Designing a minibinder against a Bacteroidota DNA glycosylase

This site on a DNA glycosylase from Bacteroidota poses a mixed chemical problem. Loops rich in serine, threonine and asparagine lie among basic side chains and a few hydrophobic ones, so a binder must compensate for the water it strips from polar groups.

Target sequence: MSTHSGSNERIKETHPEWYRDVSPMYYLILGSFPPHAKRWDYPFYYPNKINRFWKILAEIAKVNLTVPIVSEKEAVEERFSIMQKLNAGVQNLGKTILRKGTSALDTAIEITTFQDILLILKKHPELKKIVLPGYSSQNSTAKAFLKYINQTKEIEIIGFIPKTLNSGTTFKISVYGRIIDCVVLNSTSTASRISYDEVKKQFEKELDS

Starting minibinder, 69 residues: SLTLEQRFVKNNPLAEPFLQDYFRKHGESARQGFTDALASGSRDDLAAALDAAGLYLDDDEDSDELLFQ

In silico complex, binder last:
């Protein structure tokens, strides 16, 4: 029997076990949390078949994505190979969230527990840069990362972070005796008015290998 | 200059083969409906038009910004 708790009820979701380590990892690209599973075309980060994220990364890596997707397993391996080619890890900040209903827009998420980002940082002393696409909403990647830092005693912000976050905002963190650069970029969302070419230029600049 | 459809595809290149297949199967009225959704400036109208083509907007926390008008 379905309870039909209503579309306004906040539902707990737990992040699937998607993480794939990359070694060496010179870049770490963070997100907040995946959309509802009903919207996944494959079980991996940015799981929408028309997303700009993987197309951008593929172009930077000088490879072509397979379209249409032949199998979910092949789609995941293809995207992991792009990460390996770019020496770029991908992870989301949220381990558990509360999400409002099944809305096509998931702007109403609240991260209730965070993924262990420290573990990634510890394992990869070669990591140069953390990339944070999205900054405008309360639950944006950049703001969620600042919240994570604020509750994580091992991480210190070096110097000053501007009050207003924008594309191109940079700051530094200190963790495990190392300094890591952080950069805020525009979101890769297909709903964004920021052009594909502009977002690609931002990622190309930061993922210069 | 580019049409609204061409601008959408330029900004969302992975959508092109799915949209062309959808238009081929459902005729030019489907293409006009998609163009009308783009012209409306309505996120909900665009989401509905994409859903008809089997596509879903890839929203994230920053996707409050309006799509192309």
């Amino acid at each position: 029997m379905s309870t039909h708790s209503g579309s306004n009820e906040r539902i707990k979701e737990t992040h699937p076990e998607w993480y794939r380590d990359v070694s060496p990892m010179y870049y770490l690209i963070l997100g907040s949390f995946p959309p509802h599973a009903k919207r996944w075309d494959y079980p991996f980060y940015y799981p929408n078949k028309i997303n700009r994220f993987w197309k951008i990364l593929a172009e930077i890596a000088k490879v072509n994505l397979t379209v249409p997707i032949v199998s979910e397993k092949e789609a995941v391996e293809e995207r992991f190979s792009i990460m390996q080619k770019l020496n770029a890890g991908v992870q989301n900040l949220g381990k558990t969230i509360l999400r409002k209903g099944t809305s096509a827009l998931d702007t109403a998420i609240e991260i209730t527990t965070f993924q262990d980002i420290l573990l990634i940082l510890k394992k990869h002393p070669e990591l140069k840069k953390i990339v944070l696409p999205g900054y405008s909403s309360q639950n944006s990647t950049a703001k969620a990362f600042l919240k994570y830092i604020n509750q994580t005693k091992e991480i210190e912000i070096i110097g000053f972070i501007p009050k207003t976050l924008n594309s191109g905002t940079t700051f530094k963190i200190s963790v495990y005796g190392r300094i890591i650069d952080c950069v805020v970029l525009n979101s890769t969302s297909t709903a964004s008015r920021i052009s594909y070419d502009e977002v690609k230029k931002q990622f190309e600049k930061e993922l210069d290998s | 200059s580019l049409t609204l459809e061409q601008r959408f595809v330029k900004n969302n290149p992975l959508a092109e083969p799915f949209l062309q297949d959808y238009f081929r199967k459902h005729g030019e009225s489907a293409r006009q409906g998609f163009t009308d959704a783009l012209a409306s400036g309505s996120r909900d109208d665009l989401a509905a038009a994409l859903d008809a083509a089997g596509l879903y907007l890839d929203d994230d926390e920053d996707s409050d910004e309006l799509l192309f008008q």

All structures and binding effects here are computed, not measured. Each candidate is made from and compared with the reference, the best design so far. Residues are the binder's unless assigned to the target.

Problem: Predict the consequence of D58N/D62E/E65F for target engagement.

Solution: Probably much weaker engagement. Among these loop residues, N58 keeps its backbone hydrogen bonds, but E62 loses the bonds D62 makes to target Y135, S136 and S137, perhaps because it is too long. F65 lies against target A191 instead of R193. The start remains the reference.

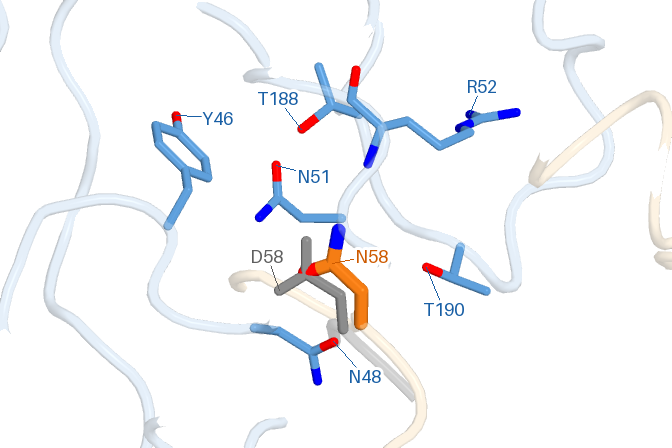
D58N near target N48, N51 and T190, with the old side chain gray, the new one orange and target residues blue. The close-ups each come from a single predicted structure, whose polar contacts are dashed; a bond that most other predictions lack is treated as absent in the text.

Problem: Would A15Y/R43E/E65R/L66W hurt how this binder sticks to the target?

Solution: Yes, it is predicted to hurt badly, and is dropped. The candidate cannot be placed reliably, so explanations are guesses: tyrosine may crowd target I50, where A15 of helix 2 rests, and R65 may repel target R193.

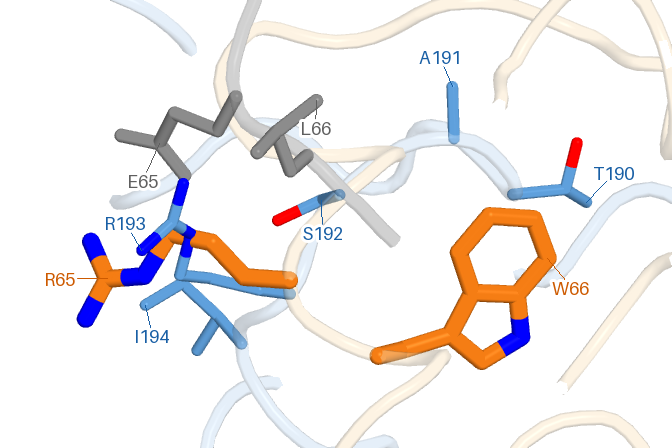
E65R/L66W overlaid on the reference pose, near target A191 and R193.

Problem: Does L14V/L57N/D58E strengthen or weaken the complex with the target?

Solution: It greatly weakens the predicted complex and is discarded. In the reference loops, L14 touches target I50 and K55, and the D58 backbone bonds to target S189 and T190. No dependable structure emerges to show what replaces these contacts.

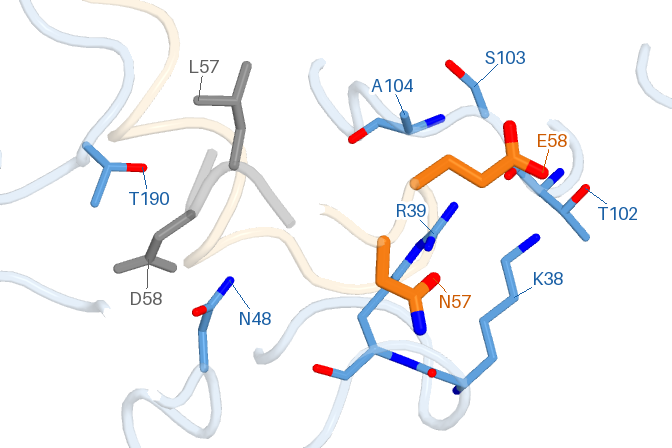
L57N/D58E overlaid on the reference pose, near target R39, N48 and T190.

Problem: Predict the consequence of F8Y/D44E/L66R/L67V for target engagement.

Solution: Probably stronger engagement, and this becomes the reference. Y8 in helix 1 and E44 in helix 4 now graze target I50 and L105, respectively. In the tail, V67 settles against target A191, though R66 brings a like charge near target R193. These small changes do not clearly explain the gain.

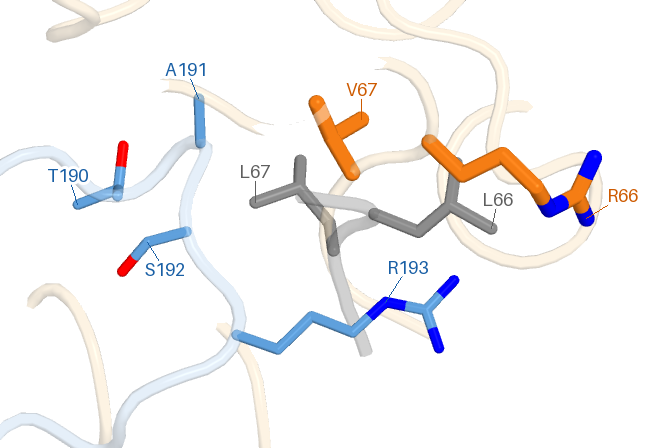
L66R/L67V beside target A191, S192 and R193.

Problem: Would L4P/L14T/E65D hurt how this binder sticks?

Solution: No, it is predicted to help, and all three mutations carry forward. T14 preserves leucine's contacts with target I50 and K55 while adding a hydrogen bond to the I50 backbone. Position 65, previously without a steady partner, pairs backbone to backbone with target R193. P4 makes no lasting contact. The new bonds plausibly outweigh those lost at N11 and D58.

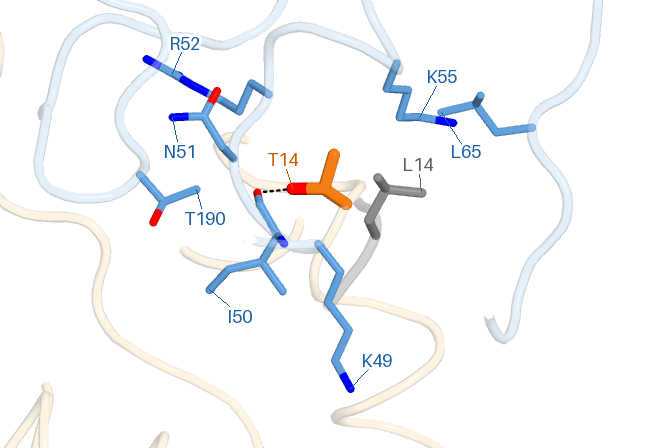
L14T among target I50, N51 and K55.

Problem: Does V9S strengthen or weaken the complex?

Solution: It strengthens the modelled complex and joins the reference. Neither valine nor serine at this helix 1 position holds onto the target, so the effect appears indirect. Neighbouring Y8 now rests on target T190 and hydrogen-bonds to its backbone, and T14 reaches target N51, although Y56 loses a bond to target R39.

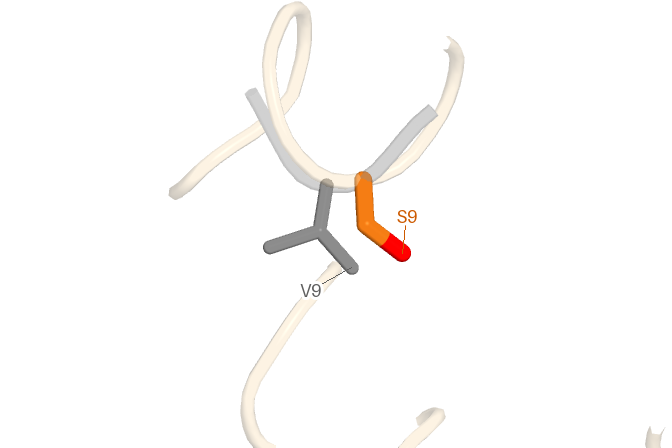
V9S, with no target residue near enough to draw.

Problem: Predict the consequence of A15I/F18K/L55M/R66L for target engagement.

Solution: Probably much weaker engagement, so the reference stands. In helix 2, F18K replaces a ring lying against target K49 with a positive charge that may repel it. L66 gives up a backbone hydrogen bond to target R193, while I15 and M55 still touch target I50.

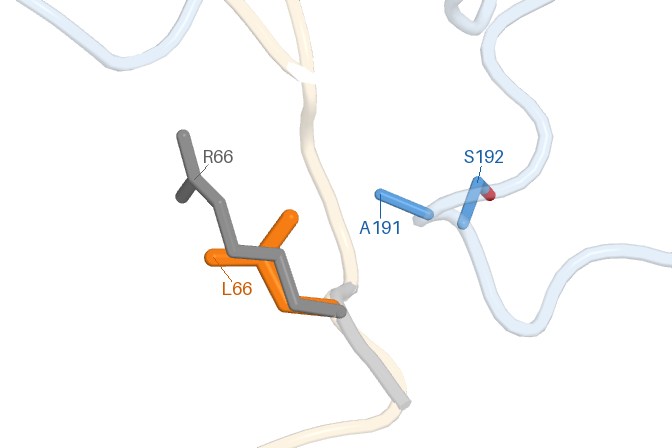
R66L beside target A191 and S192.

Problem: Would T14L hurt how this binder sticks?

Solution: Yes, it is predicted to hurt, so T14 stays. Leucine touches target I50, K55 and L65 but has no hydroxyl to bond to the I50 backbone, and contact with target N51 disappears. This reversion isolates position 14 and suggests that the polar bond is worth more than extra hydrophobic surface.

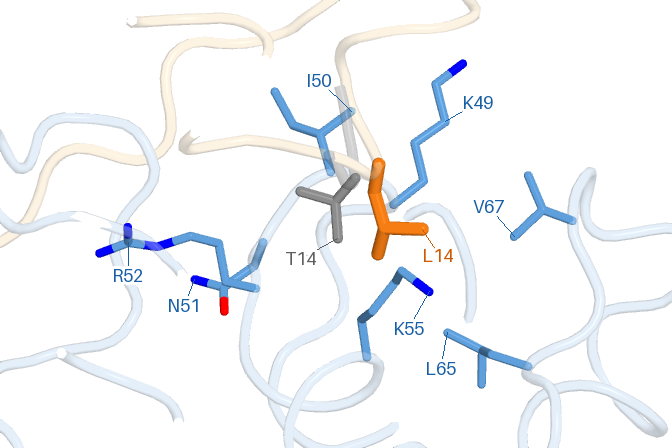
T14L among target I50, N51, K55 and L65.

Problem: Does Y56K/D58P/E61I/V67I strengthen or weaken the complex?

Solution: It is expected to weaken it sharply and is not kept. K56 gains a salt bridge to target D41, but proline cannot reproduce the hydrogen bonds from D58 to target N51, S189 and T190. I61 loses glutamate's bonds to target I109 and S137, and I67 loses the backbone pairing with target A191. The salt bridge seems poor compensation.

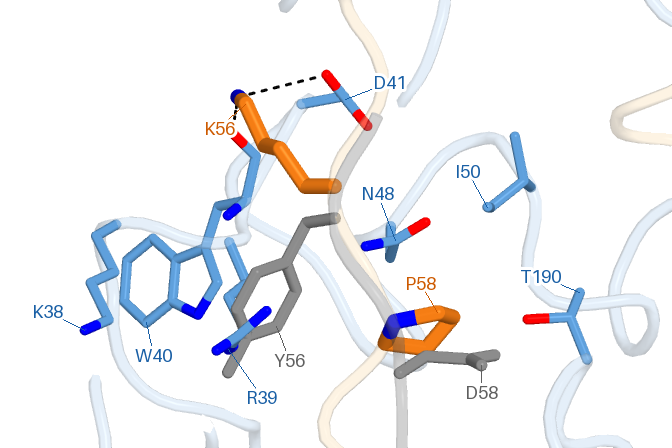
Y56K/D58P near target R39, D41, I50 and T190.

Problem: Predict the consequence of Y8W for target engagement.

Solution: Probably much weaker engagement, so Y8 stays. Tryptophan, larger and lacking the hydroxyl, loses both the packing and the hydrogen bond at target T190. D58 also loses bonds to target S189 and T190, suggesting that tyrosine supports the neighbouring polar network.

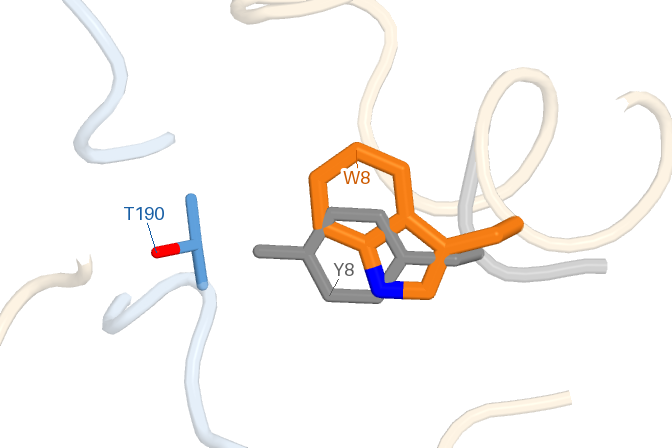
Y8W near target T190.

Problem: Would T14I/F18L/R43A/Y56A hurt how this binder sticks?

Solution: Yes, a large loss is predicted, and the candidate is dropped. I14 lacks threonine's bond to target I50, echoing T14L. The smaller L18 and A43 only brush their target partners, K49 and L105, while A56 retains tyrosine's contacts. The lost hydroxyl and thinner packing may both contribute.

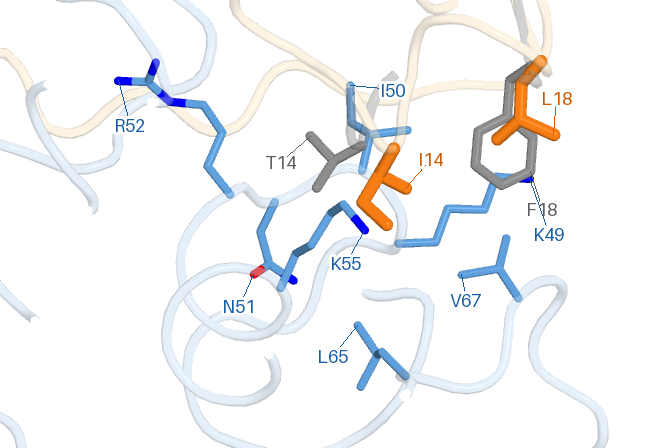
T14I/F18L near target K49, I50 and K55.

Problem: Does A15L/L55A/Y56F strengthen or weaken the complex?

Solution: It greatly weakens the computed complex, leaving the reference unchanged. A15 and loop residue L55 both rest on target I50, so enlarging one and shrinking the other may spoil the fit. Without a trustworthy placement of the candidate, that remains conjecture.

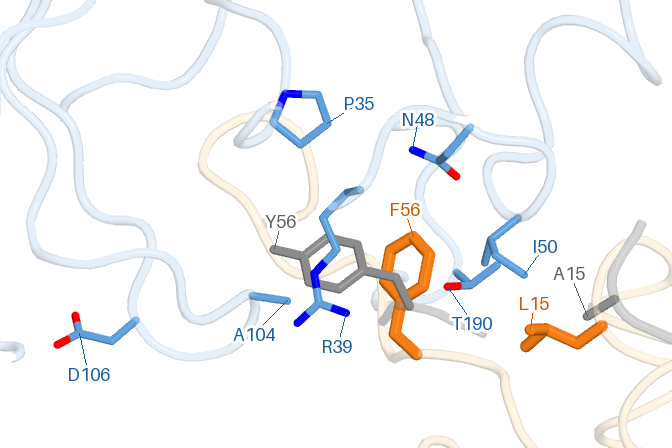
A15L/Y56F overlaid on the reference pose, near target R39, N48 and I50.

Problem: Predict the consequence of G54H/D58K/E61M for target engagement.

Solution: Probably much weaker engagement, and nothing is kept. The binder shifts, with H54 and K58 meeting target R39 and D41. Position 58 abandons its bonds to target N51, S189 and T190, and M61 finds no steady partner. Again, a salt bridge to target D41 appears unable to replace the acidic loop's hydrogen bonds.

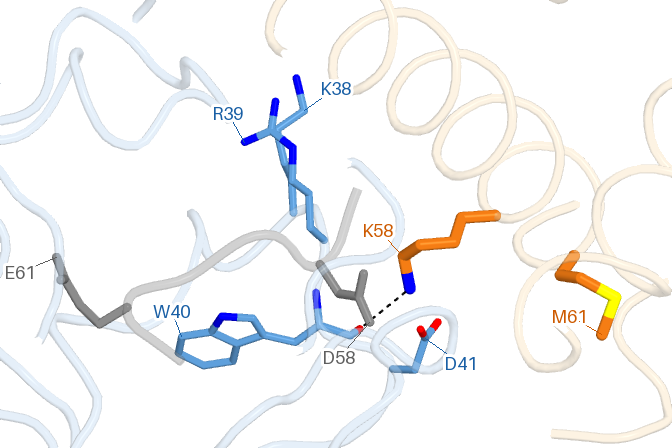
D58K/E61M near target R39, W40 and D41, with the reference binder overlaid on the new pose.

Problem: Would A15G/D51E/V67L hurt how this binder sticks?

Solution: Yes, it is predicted to hurt, and the reference holds. L67 adds contacts and position 51 in helix 4 stays unengaged, but G15 nearly loses touch with target I50, and Y8 lets go of target T190. Glycine may loosen helix 2 as well as removing a useful methyl group.

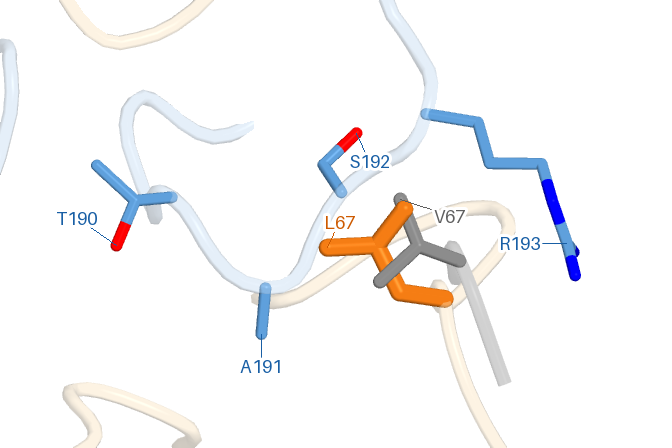
V67L beside target A191, S192 and R193.

Problem: Does N11T/D58E/D64H/V67N strengthen or weaken the complex?

Solution: It severely weakens the predicted complex and is discarded. The binder shifts, and T11 lacks asparagine's contact with target S195. E58 still makes hydrogen bonds, but H64 loses aspartate's bonds to target S136, S187 and S192, and N67 leaves target A191. Release of the tail may explain much of the loss.

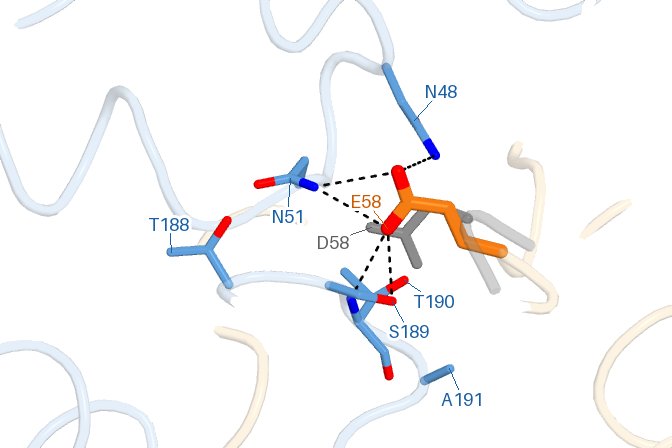
D58E among target N48, N51, S189 and T190.

The best design is the reference established by V9S. It carries L4P/F8Y/V9S/L14T/D44E/E65D/L66R/L67V, has a confidently modelled interface and is predicted to bind far better than the start.

Final sequence: SLTPEQRYSKNNPTAEPFLQDYFRKHGESARQGFTDALASGSREDLAAALDAAGLYLDDDEDSDDRVFQ

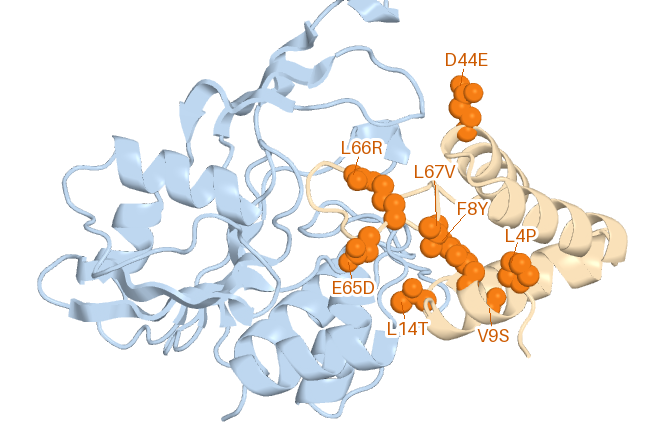
The final complex, with the target pale blue, the binder pale orange and side chains that differ from the start as orange spheres.

The predictions favor side chains that pack while hydrogen-bonding to the target's backbone: tyrosine at position 8 against target T190, and threonine at 14 against target I50. Single mutations support both, along with serine at 9, which seems to act indirectly.

On the less direct evidence of combined mutations, they also favor acidic hydrogen-bond acceptors, D58, E61, D62 and D64, along the target's polar loops. Hydrophobic contacts complete the interface: A15 and L55 on target I50, F18 on target K49, and V67 on target A191. They disfavor tryptophan at 8 and purely hydrophobic residues at 14 and, more tentatively, resizing A15, placing a positive charge beside target K49, or replacing D58, even with a close relative.